Scientist: The target is a RelE/ParE family toxin of a type II toxin-antitoxin system, from Sphingosinicellaceae.

Target sequence: MPRLRLTAATRRDLDAIYDHGFVTFGQATADRYAAMLVATAQSLLAFPLMGPEVPGRNPPLRRFSAESHVIYYRPDADGILVTRVLHARMATRGRV

Starting nanobody, numbered sequentially along the chain: EVQLVESGGGLVQAGGSLRLSCVASGIKLGPGRMAWYRQPPGNERDWVATIFYGITDYADSVKGRFTVSRDNAKNTLYLQMNSLEPEDTATYYCWDRRYQIWGQGTLVTVSS

The predicted pose of the binder on its target:
């Protein structure tokens, strides 16, 4: 069975996104946004190659936009490994 | 004010099962990160399990025996503990990341 796996860095990214959303917009908005991010990541299991490759990365890294954030991930034999979830403006600044 | 109250602890024989509850008040639970920790007598507080929007993670020592779950309708976090061992004896605490708060704990004693 393909599986969605998260790195420690991704878990921290999701916590920070949730905390910011909670403080800025309240619990209901933060909950819905977190649900959207997780659901988007889960849908990539069905189409692991849908996100374009990030140029110049070895091993290959893919990305997929989810509203204001970009999900960075690597497909593998077990499903996908999500390596980072970064705000779109930060993603263009530093690359992952 | 936000409070977490654990319950369900007690004395149980090795090999037995318990279900701990952590009832939240002052907030509604949601997909936010919550966790269970335990503090064995005379020792530091150790991480046991985490839940974030249905994604669960466990310490190696409890993996396969313990299950964390959350019922948002009942505003309660659960820890199902099966195949208990004497080494599981501890005060168990729930923790909420958003408010960085702890419950007061519930004591679990596993006798051989």
């Amino acid at each position: 069975m393909p599986r969605l796996r998260l790195t420690a860095a991704t878990r921290r990214d999701l916590d920070a996104i949730y905390d910011h959303g909670f403080v800025t917009f309240g619990q209901a908005t933060a909950d819905r946004y977190a649900a959207m991010l997780v659901a988007t990541a889960q849908s990539l299991l069905a189409f692991p190659l849908m996100g374009p490759e990030v140029p110049g990365r070895n091993p290959p890294l893919r990305r997929f936009s989810a509203e204001s954030h970009v999900i960075y991930y690597r497909p593998d034999a077990d499903g996908i490994l999500v390596t980072r979830v970064l705000h779109a403006r930060m993603a263009t600044r530093g690359r992952v | 004010e936000v409070q977490l109250v654990e319950s369900g602890g007690g004395l149980v024989q090795a090999g037995g099962s318990l279900r701990l509850s952590c009832v939240a008040s002052g907030i509604k639970l949601g997909p936010g990160r919550m966790a269970w920790y335990r503090q064995p007598p005379g020792n530091e507080r150790d991480w046991v399990a985490t839940i974030f929007y249905g994604i669960t993670d466990y310490a190696d020592s409890v993996k396969g025996r313990f299950t964390v779950s959350r019922d948002n309708a009942k505003n309660t976090l659960y820890l199902q503990m099966n195949s208990l061992e004497p080494e599981d004896t501890a005060t168990y605490y729930c923790w909420d990341r958003r408010y960085q708060i702890w419950g007061q704990g519930t004591l679990v004693t596993v006798s051989s």

The structures and the effects on binding are all computed, and however plausible they look, none has been measured. The first trial is G32S/R97I/R98Q. What do those binder residues touch beforehand?

Colleague: Gly32, in CDR1, only grazes the target's Tyr18. The two arginines are in CDR3: Arg97 forms salt bridges with the target's Asp15 and Asp19, and Arg98 lies against its Tyr18 and Phe22.

With all three mutations, the modelled interaction gets weaker, so the starting nanobody remains the working design. The model can't place the variant reliably, so there are no new contacts to read. A likely reason is that Ile97 and Gln98 carry no positive charge to offer an acidic patch, though the trial doesn't separate the three changes.

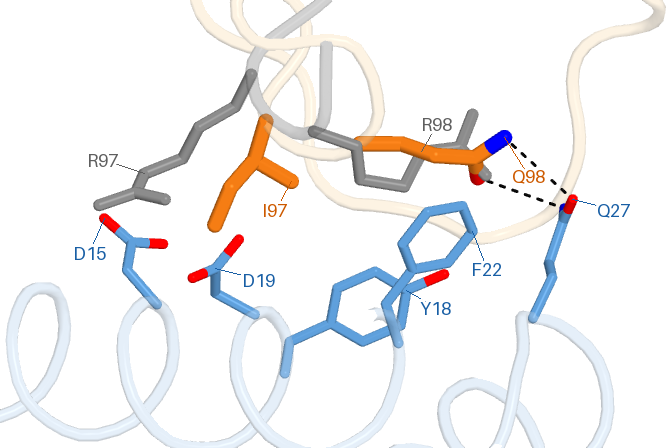
Close-up of R97I and R98Q, with the old side chains in gray, the new ones in orange and the target's Asp15, Tyr18, Asp19, Phe22 and Gln27 in blue. Here and below, any dashes link polar atoms that lie close in one sampled model; the description keeps to bonds found in a majority of the models.

Scientist: Next is K28L, also in CDR1. What is Lys28 doing?

Colleague: Its backbone hydrogen-bonds to the target's Gln27; the side chain has no listed contact of its own.

The modelled interaction stays about the same, and the working design is kept. Leu28 makes the same backbone hydrogen bond, which probably explains the tolerance, since that bond doesn't depend on the lysine's charge. A salt bridge between the binder's Asp57 and the target's Arg11 does drop out of the model, without visible cost.

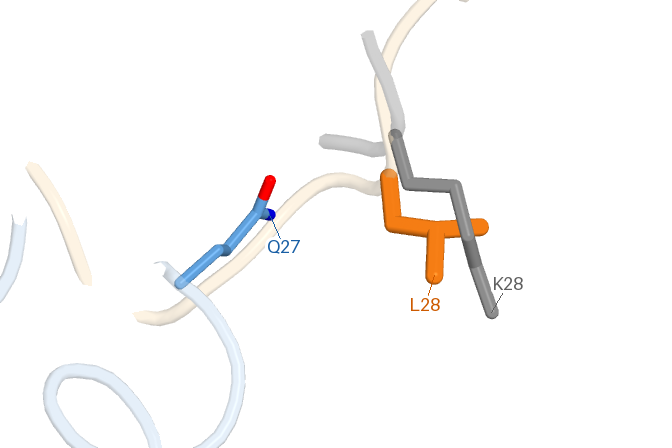
Close-up of K28L beside the target's Gln27.

Scientist: Now L29T/F52A, one mutation in CDR1 and one in CDR2.

Colleague: Leu29 just brushes the target's Gln27. Phe52 rests against the target's Leu14, a greasy contact that the mutation to alanine would give up.

The modelled interaction gets much stronger, and this pair goes into the working design. Ala52 has no steady contact at all, and Thr29 still only skims the target, near Gln27 and Asp31. The change shows up next door: the binder's Tyr53 now hydrogen-bonds to the target's Asp15 and lies against it, while letting go of Val38. Perhaps the smaller residue at 52 leaves Tyr53 freer to settle there, but two mutations came together, so the credit is shared for now.

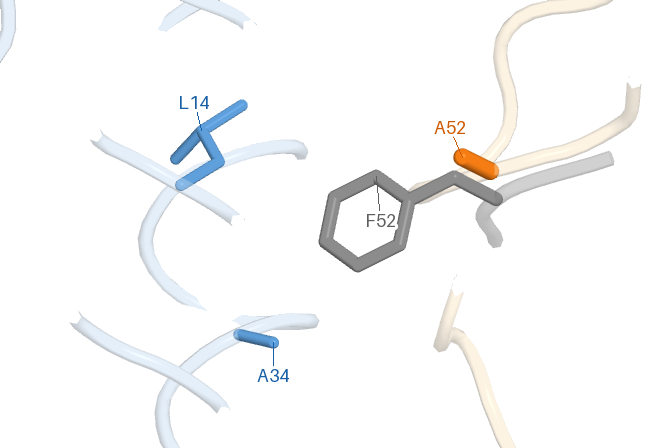
Close-up of F52A with the target's Leu14 and Ala34.

Scientist: From that new working design, P31Y. What does Pro31 contribute?

Colleague: It sits in CDR1 and leans on the target's Tyr18 and Asp31.

This single mutation makes the modelled interaction much stronger again, and it is carried forward. Tyr31 gains a backbone hydrogen bond to the target's Asp31 and touches both that residue and Ala35. Around it, the binder's Arg33 now also lies against Asp15, and Ile55 picks up Val38 while losing Leu4. The probable reason is that proline's backbone is poorer at hydrogen bonding than that of other residues, so replacing it allows the new bond.

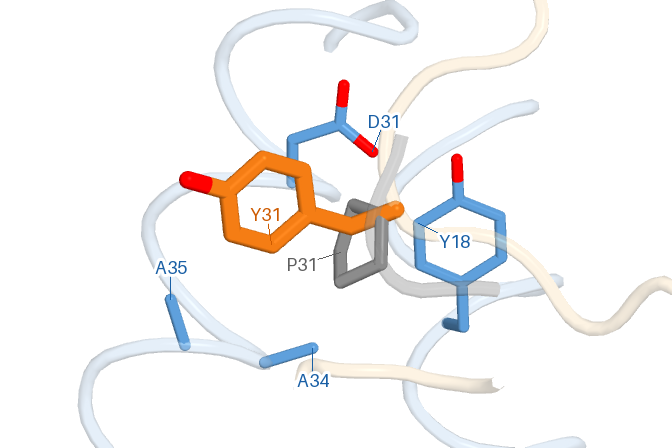
Close-up of P31Y with the target's Tyr18, Asp31, Ala34 and Ala35.

Scientist: T29N, then, on the residue that has just become threonine.

Colleague: Thr29 makes only a glancing contact with the target's Gln27.

Nothing much happens: the modelled interaction is about as strong as before, and the working design keeps Thr29. Asn29 grazes Gln27 in the same way. With so little contact either side of the change, there is probably little to win or lose.

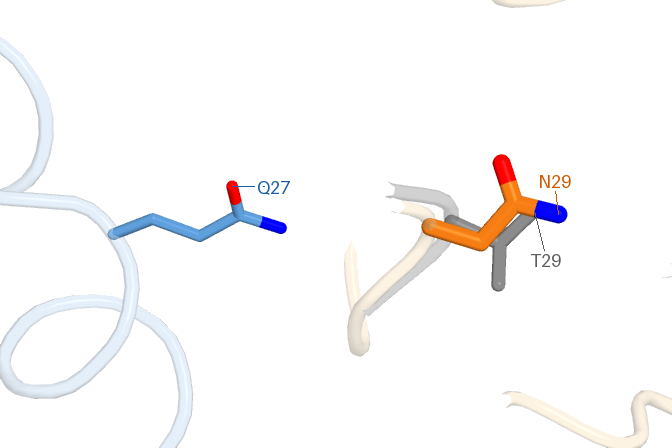
Close-up of T29N beside the target's Gln27.

Scientist: Three together: K28H/G30H/Y53V.

Colleague: Lys28 has its backbone hydrogen bond to the target's Gln27, and Gly30 skims Gln27 and Asp31. Tyr53, in CDR2, is much busier. It lies among the target's Leu14, Asp15, Tyr18 and Ala34, and hydrogen-bonds to Asp15.

The modelled interaction gets much weaker, and the mutations are dropped. His30 does gain contact with Tyr18 and Gln27, but His28 loses the backbone hydrogen bond, and Val53 reaches only Ala34 and Val38. Valine is smaller than tyrosine and has no hydroxyl, which may account for much of the loss, though the trial can't assign it to one position.

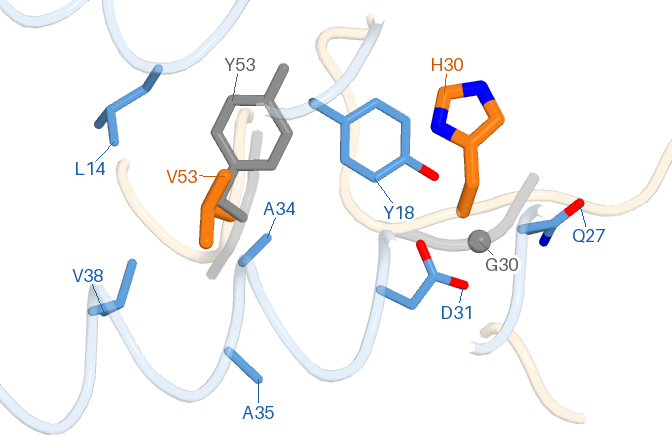
Close-up of Y53V and G30H with the target's Leu14, Tyr18, Gln27, Asp31, Ala34, Ala35 and Val38.

Scientist: G32L/R97K keeps a positive charge at 97. What is there to begin with?

Colleague: Gly32 grazes the target's Tyr18 and Asp31. Arg97 bridges to both Asp15 and Asp19.

Here the modelled interaction gets much weaker, so Gly32 and Arg97 stay. Leu32 finds Tyr18, and Lys97 still pairs with Asp15, but its salt bridge to Asp19 is gone. The binder's Arg33 also stops lying against Asp15, while Tyr53 adds a hydrogen bond to that residue's backbone. Serving one acid instead of two is a plausible cause, but Leu32 may share the blame.

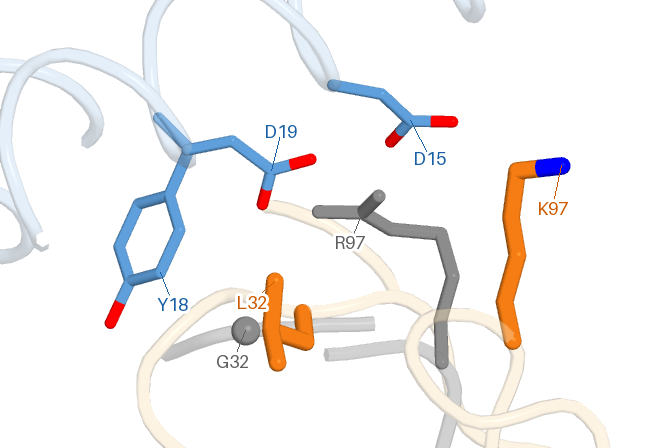
Close-up of R97K and G32L with the target's Asp15, Tyr18 and Asp19.

Scientist: G32M/R33Y/Y53A touches two of the residues you've just mentioned.

Colleague: Yes. Arg33's side chain hydrogen-bonds to the backbone of the target's Arg11 and forms a salt bridge with Asp15. Tyr53 has its hydrogen bond to Asp15 and its cluster of neighbours, and Gly32 makes only light contact.

The modelled interaction becomes much weaker, and the working design is unchanged. The model finds no dependable placement, so the new side chains can't be interpreted. Two residues that engage Asp15 are replaced at once, one losing its charge and the other its ring and hydroxyl, which probably matters more than anything at 32.

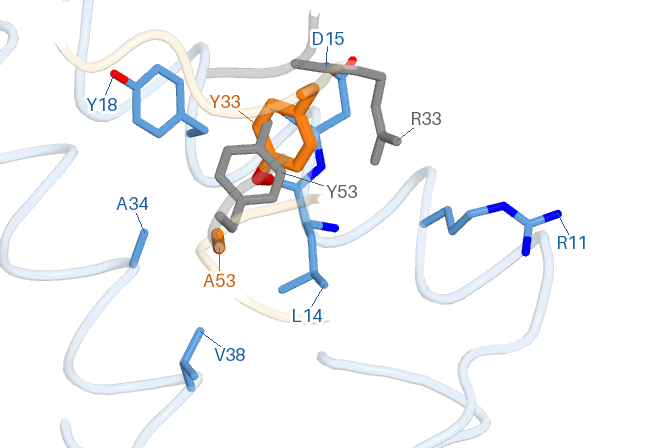
Close-up of Y53A and R33Y with the target's Arg11, Leu14, Asp15, Tyr18, Ala34 and Val38.

Scientist: Back to position 29 with T29L, which restores the starting residue.

Colleague: Thr29 is still only brushing the target's Gln27.

The modelled interaction holds level, and the working design keeps threonine. Leu29 makes the same faint contact. Since undoing L29T costs nothing here, the earlier gain from L29T/F52A probably came mostly from F52A, with the caution that residue 31 has changed in between.

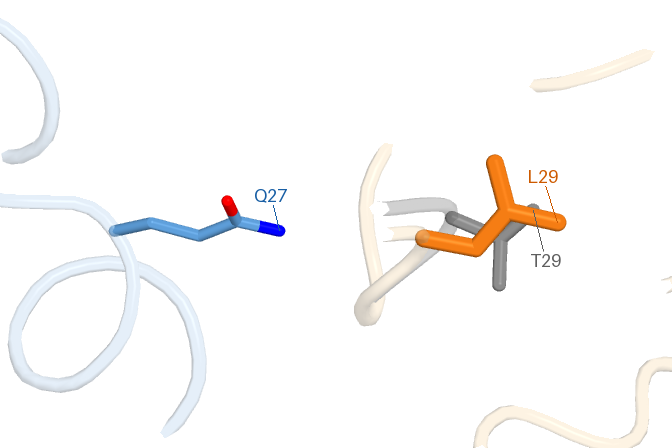
Close-up of T29L beside the target's Gln27.

Scientist: And T29Y, a large aromatic at the same spot?

Colleague: The starting point is the same, a light touch on the target's Gln27.

Again there is no real change in the modelled interaction, and Thr29 remains. Even tyrosine only skims Gln27. Polar, greasy or aromatic, the side chain at 29 seems to sit too far out of the contact to count for much.

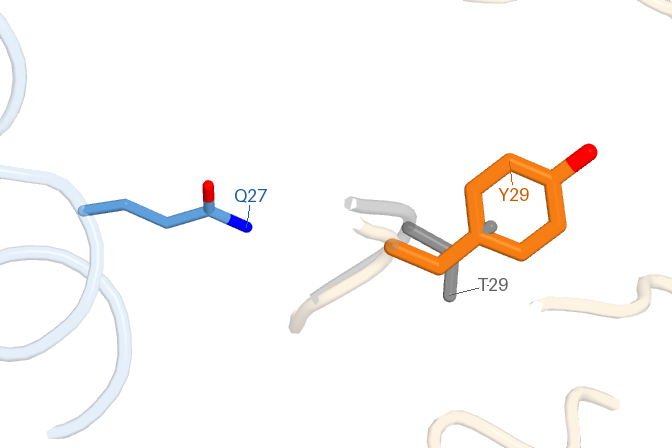
Close-up of T29Y beside the target's Gln27.

Scientist: T29L/Y31L/I55L puts leucine at three positions.

Colleague: Thr29 does little. Tyr31 has its backbone hydrogen bond to the target's Asp31 and touches Asp31 and Ala35. Ile55, in CDR2, sits on the target's Leu6 and Val38.

The modelled interaction gets stronger, a plain gain rather than a large one, and all three leucines enter the working design. Leu31 keeps the backbone hydrogen bond but lets go of Ala35. Leu55 covers Leu4 as well as Leu6 and Val38, and that fuller greasy contact is a reasonable explanation. The salt bridge from the binder's Asp57 to Arg11 disappears. T29L alone changed nothing, so the gain probably lies with Y31L, I55L or both.

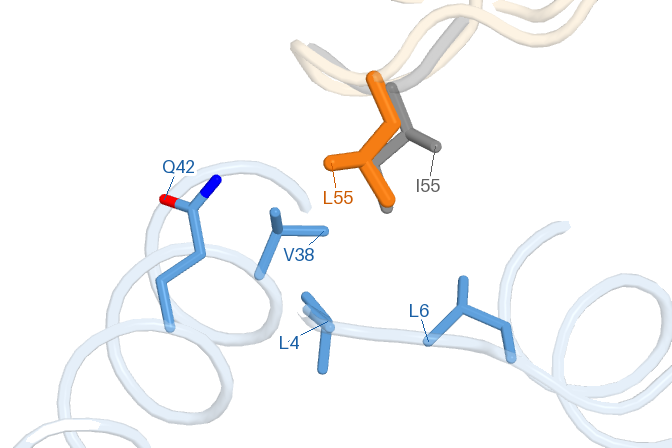
Close-up of I55L with the target's Leu4, Leu6, Val38 and Gln42.

Scientist: Now L29Q/G32D/L55I, which takes 55 back to isoleucine.

Colleague: Leu29 and Gly32 both make slight contacts, with the target's Gln27 and with Tyr18 and Asp31 respectively. Leu55 covers Leu4, Leu6 and Val38.

The modelled interaction gets much weaker, and none of the three is kept. The whole binder shifts on the target. Gln29 meets Asp19, Asp32 meets Tyr18 but sits near the like-charged Asp31, and Ile55 only grazes Val38. Arg33 now bridges to Asp19, and Arg70 reaches Tyr18 and Gln27. In exchange, the backbone hydrogen bonds from Lys28 and Leu31 are lost. The contacts don't show which mutation sets off the shift.

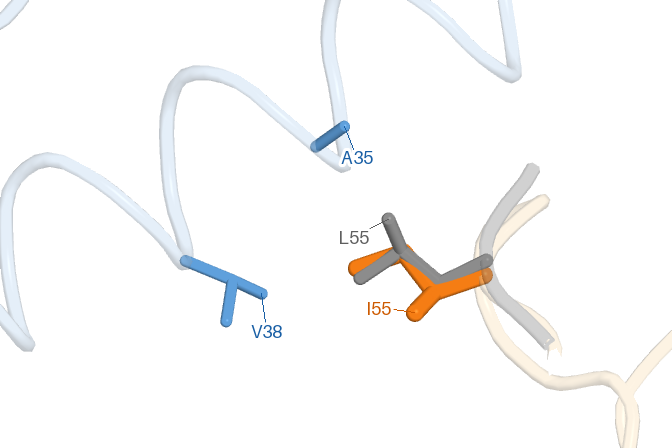
Close-up of L55I with the target's Ala35 and Val38, the old binder laid onto the new pose.

Scientist: Y53K/R97L next.

Colleague: Tyr53 has its hydrogen bond to the target's Asp15 and its contacts with Leu14, Asp15, Tyr18 and Ala34. Arg97 has its salt bridges to Asp15 and Asp19.

The modelled interaction is much weaker with both replaced, so both originals stay. No trustworthy placement comes out of the model. Leu97 can't pair with the acids, which is a likely part of the problem; Lys53 brings a charge but no aromatic ring, and its share can't be isolated.

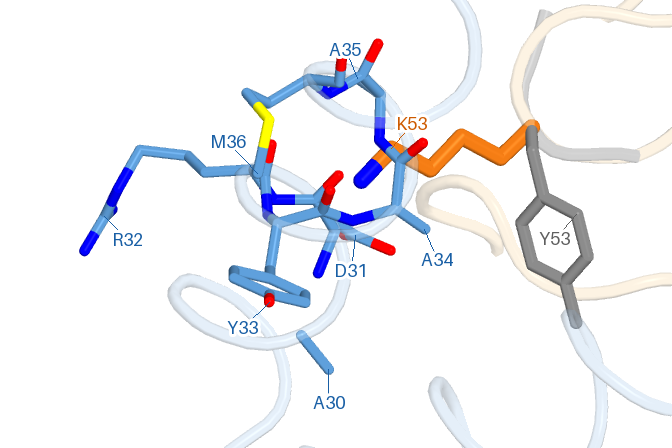
Close-up of Y53K with the target's Ala30, Asp31, Arg32, Tyr33, Ala34, Ala35 and Met36, the variant laid onto the earlier design's pose.

Scientist: G30A/L31P/Y53T brings proline back at 31.

Colleague: Gly30 has only slight contact with the target's Gln27 and Asp31. Leu31 holds the backbone hydrogen bond to Asp31, and Tyr53 is engaged with Asp15 and its neighbours as before.

The modelled interaction gets much weaker, and the working design stands. Once more the model can't settle the variant on the target. Proline's limited backbone hydrogen bonding and threonine's small size both fit the result, but neither is tested alone here.

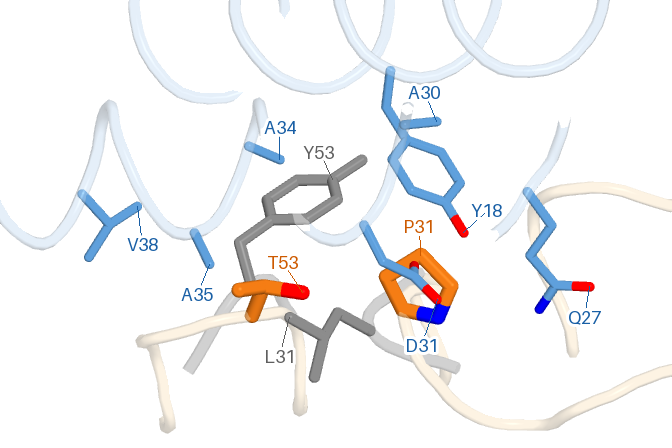
Close-up of Y53T and L31P with the target's Tyr18, Gln27, Ala30, Asp31, Ala34, Ala35 and Val38, the variant laid onto the earlier design's pose.

Scientist: R97E/R98Y changes both CDR3 arginines.

Colleague: Arg97 bridges to the target's Asp15 and Asp19. In this design Arg98 also has a salt bridge to Asp19, and it lies against Phe22.

The modelled interaction gets much weaker, and both arginines are retained. Glu97 has no lasting contact, while Tyr98 still touches Asp19 and Phe22. Leu31 gains Ala35 and Gly32 a backbone hydrogen bond to Tyr18, but Arg33 and Tyr53 no longer lie against Asp15. A negative charge facing two aspartates is the likeliest trouble.

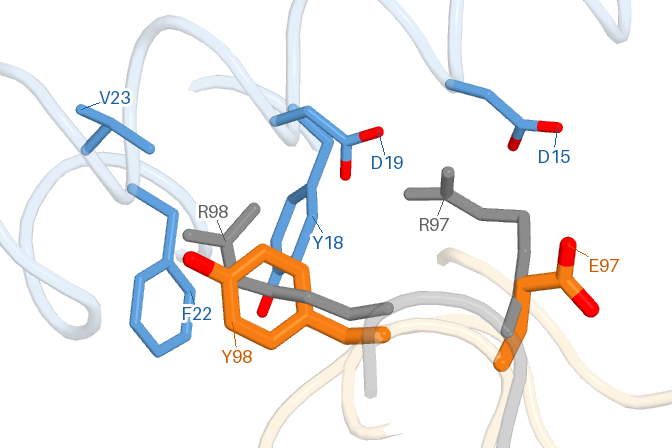
Close-up of R98Y and R97E with the target's Asp15, Tyr18, Asp19, Phe22 and Val23.

Scientist: G32D by itself, then?

Colleague: Gly32 makes faint contact with the target's Tyr18 and Asp31.

The modelled interaction is about the same, and glycine stays in the working design. Asp32 rests against Tyr18, apparently without net benefit. This also suggests that G32D alone didn't cause the collapse of L29Q/G32D/L55I.

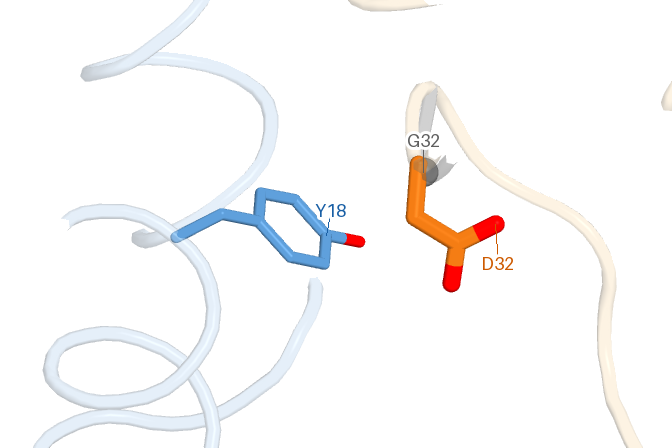
Close-up of G32D beside the target's Tyr18.

Scientist: L55F/R97Y pairs an aromatic at 55 with another at 97.

Colleague: Leu55 covers the target's Leu4, Leu6 and Val38, and Arg97 holds Asp15 and Asp19.

The modelled interaction gets much weaker, and neither mutation is adopted. Phe55 keeps the same three greasy neighbours, whereas Tyr97 has no steady contact. Leu31 gains Ala34 and Ala35, and Arg33 moves off Asp15. The lost charge at 97 looks the more likely cause, though the pair isn't split.

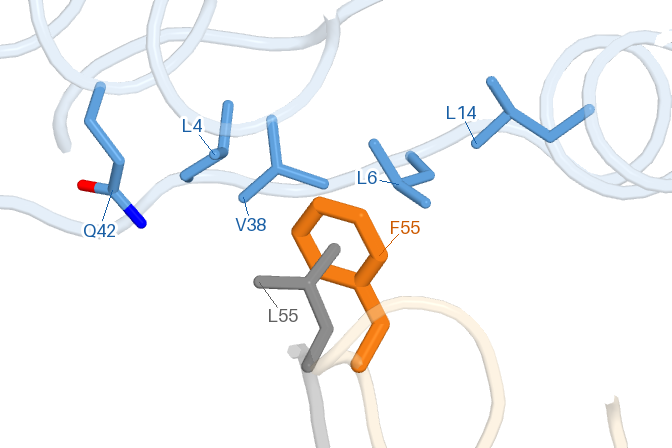
Close-up of L55F with the target's Leu4, Leu6, Leu14, Val38 and Gln42.

Scientist: And Y53R/L55R, two arginines in CDR2?

Colleague: Tyr53 has its hydrogen bond to the target's Asp15 and its neighbours around it; Leu55 sits on Leu4, Leu6 and Val38.

The modelled interaction gets much weaker, and the working design is untouched. The variant has no reliable placement. A charged side chain is a poor match for the greasy patch under 55, which may explain part of it.

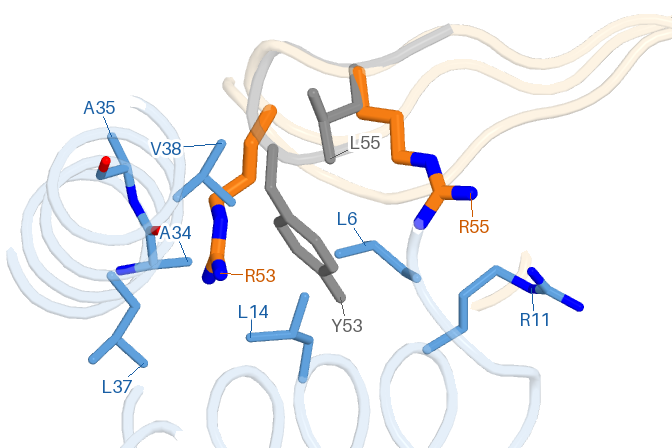
Close-up of Y53R and L55R with the target's Leu6, Arg11, Leu14, Ala34, Ala35, Leu37 and Val38, the variant laid onto the earlier design's pose.

Scientist: Where does the working design end up?

Colleague: The overall best is the design from T29L/Y31L/I55L. Compared with the start it carries P31L, F52A and I55L, since position 29 is leucine again, and its modelled interaction is much stronger.

Final design: EVQLVESGGGLVQAGGSLRLSCVASGIKLGLGRMAWYRQPPGNERDWVATIAYGLTDYADSVKGRFTVSRDNAKNTLYLQMNSLEPEDTATYYCWDRRYQIWGQGTLVTVSS

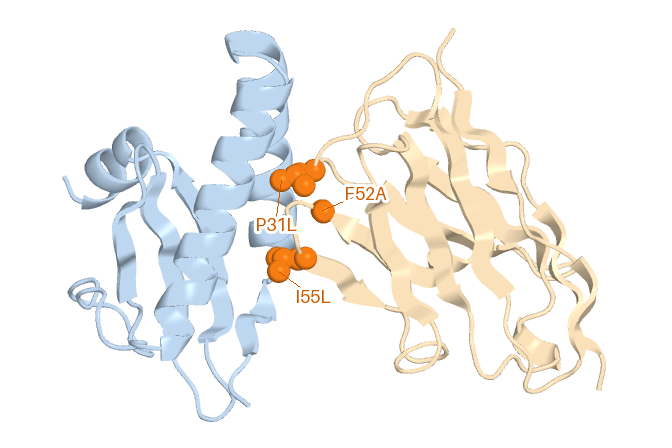
The whole final complex, with the target in pale blue, the binder in pale orange and the side chains that differ from the start as orange spheres.

Scientist: So what does this target want from a binder?

Colleague: The predictions favor positive charge from CDR3 facing the target's Asp15 and Asp19. Arginine at 97 is the best choice seen: isoleucine, lysine, leucine, glutamate and tyrosine all appear in weaker variants, though always alongside other mutations. Arginine at 98 is favored too, on thinner evidence, and so is Arg33, which was replaced only once and in company.

At 53, keep tyrosine, which combines a ring with a hydrogen bond to Asp15. Valine, alanine, lysine, threonine and arginine all come with large predicted losses, again never alone. Beside it, a small residue at 52 seems to help.

At 55, the target's Leu4, Leu6 and Val38 call for a greasy side chain, with leucine favored; avoid charge there. At 31, avoid proline: tyrosine is clearly better, and leucine keeps the same backbone hydrogen bond to Asp31.

Position 29 hardly matters, and 28 tolerates leucine, so effort is better spent elsewhere. Position 32 accepts aspartate but gains nothing from it. Above all, the predictions favor protecting the contacts with Asp15 and Asp19 before seeking new ones at the edges.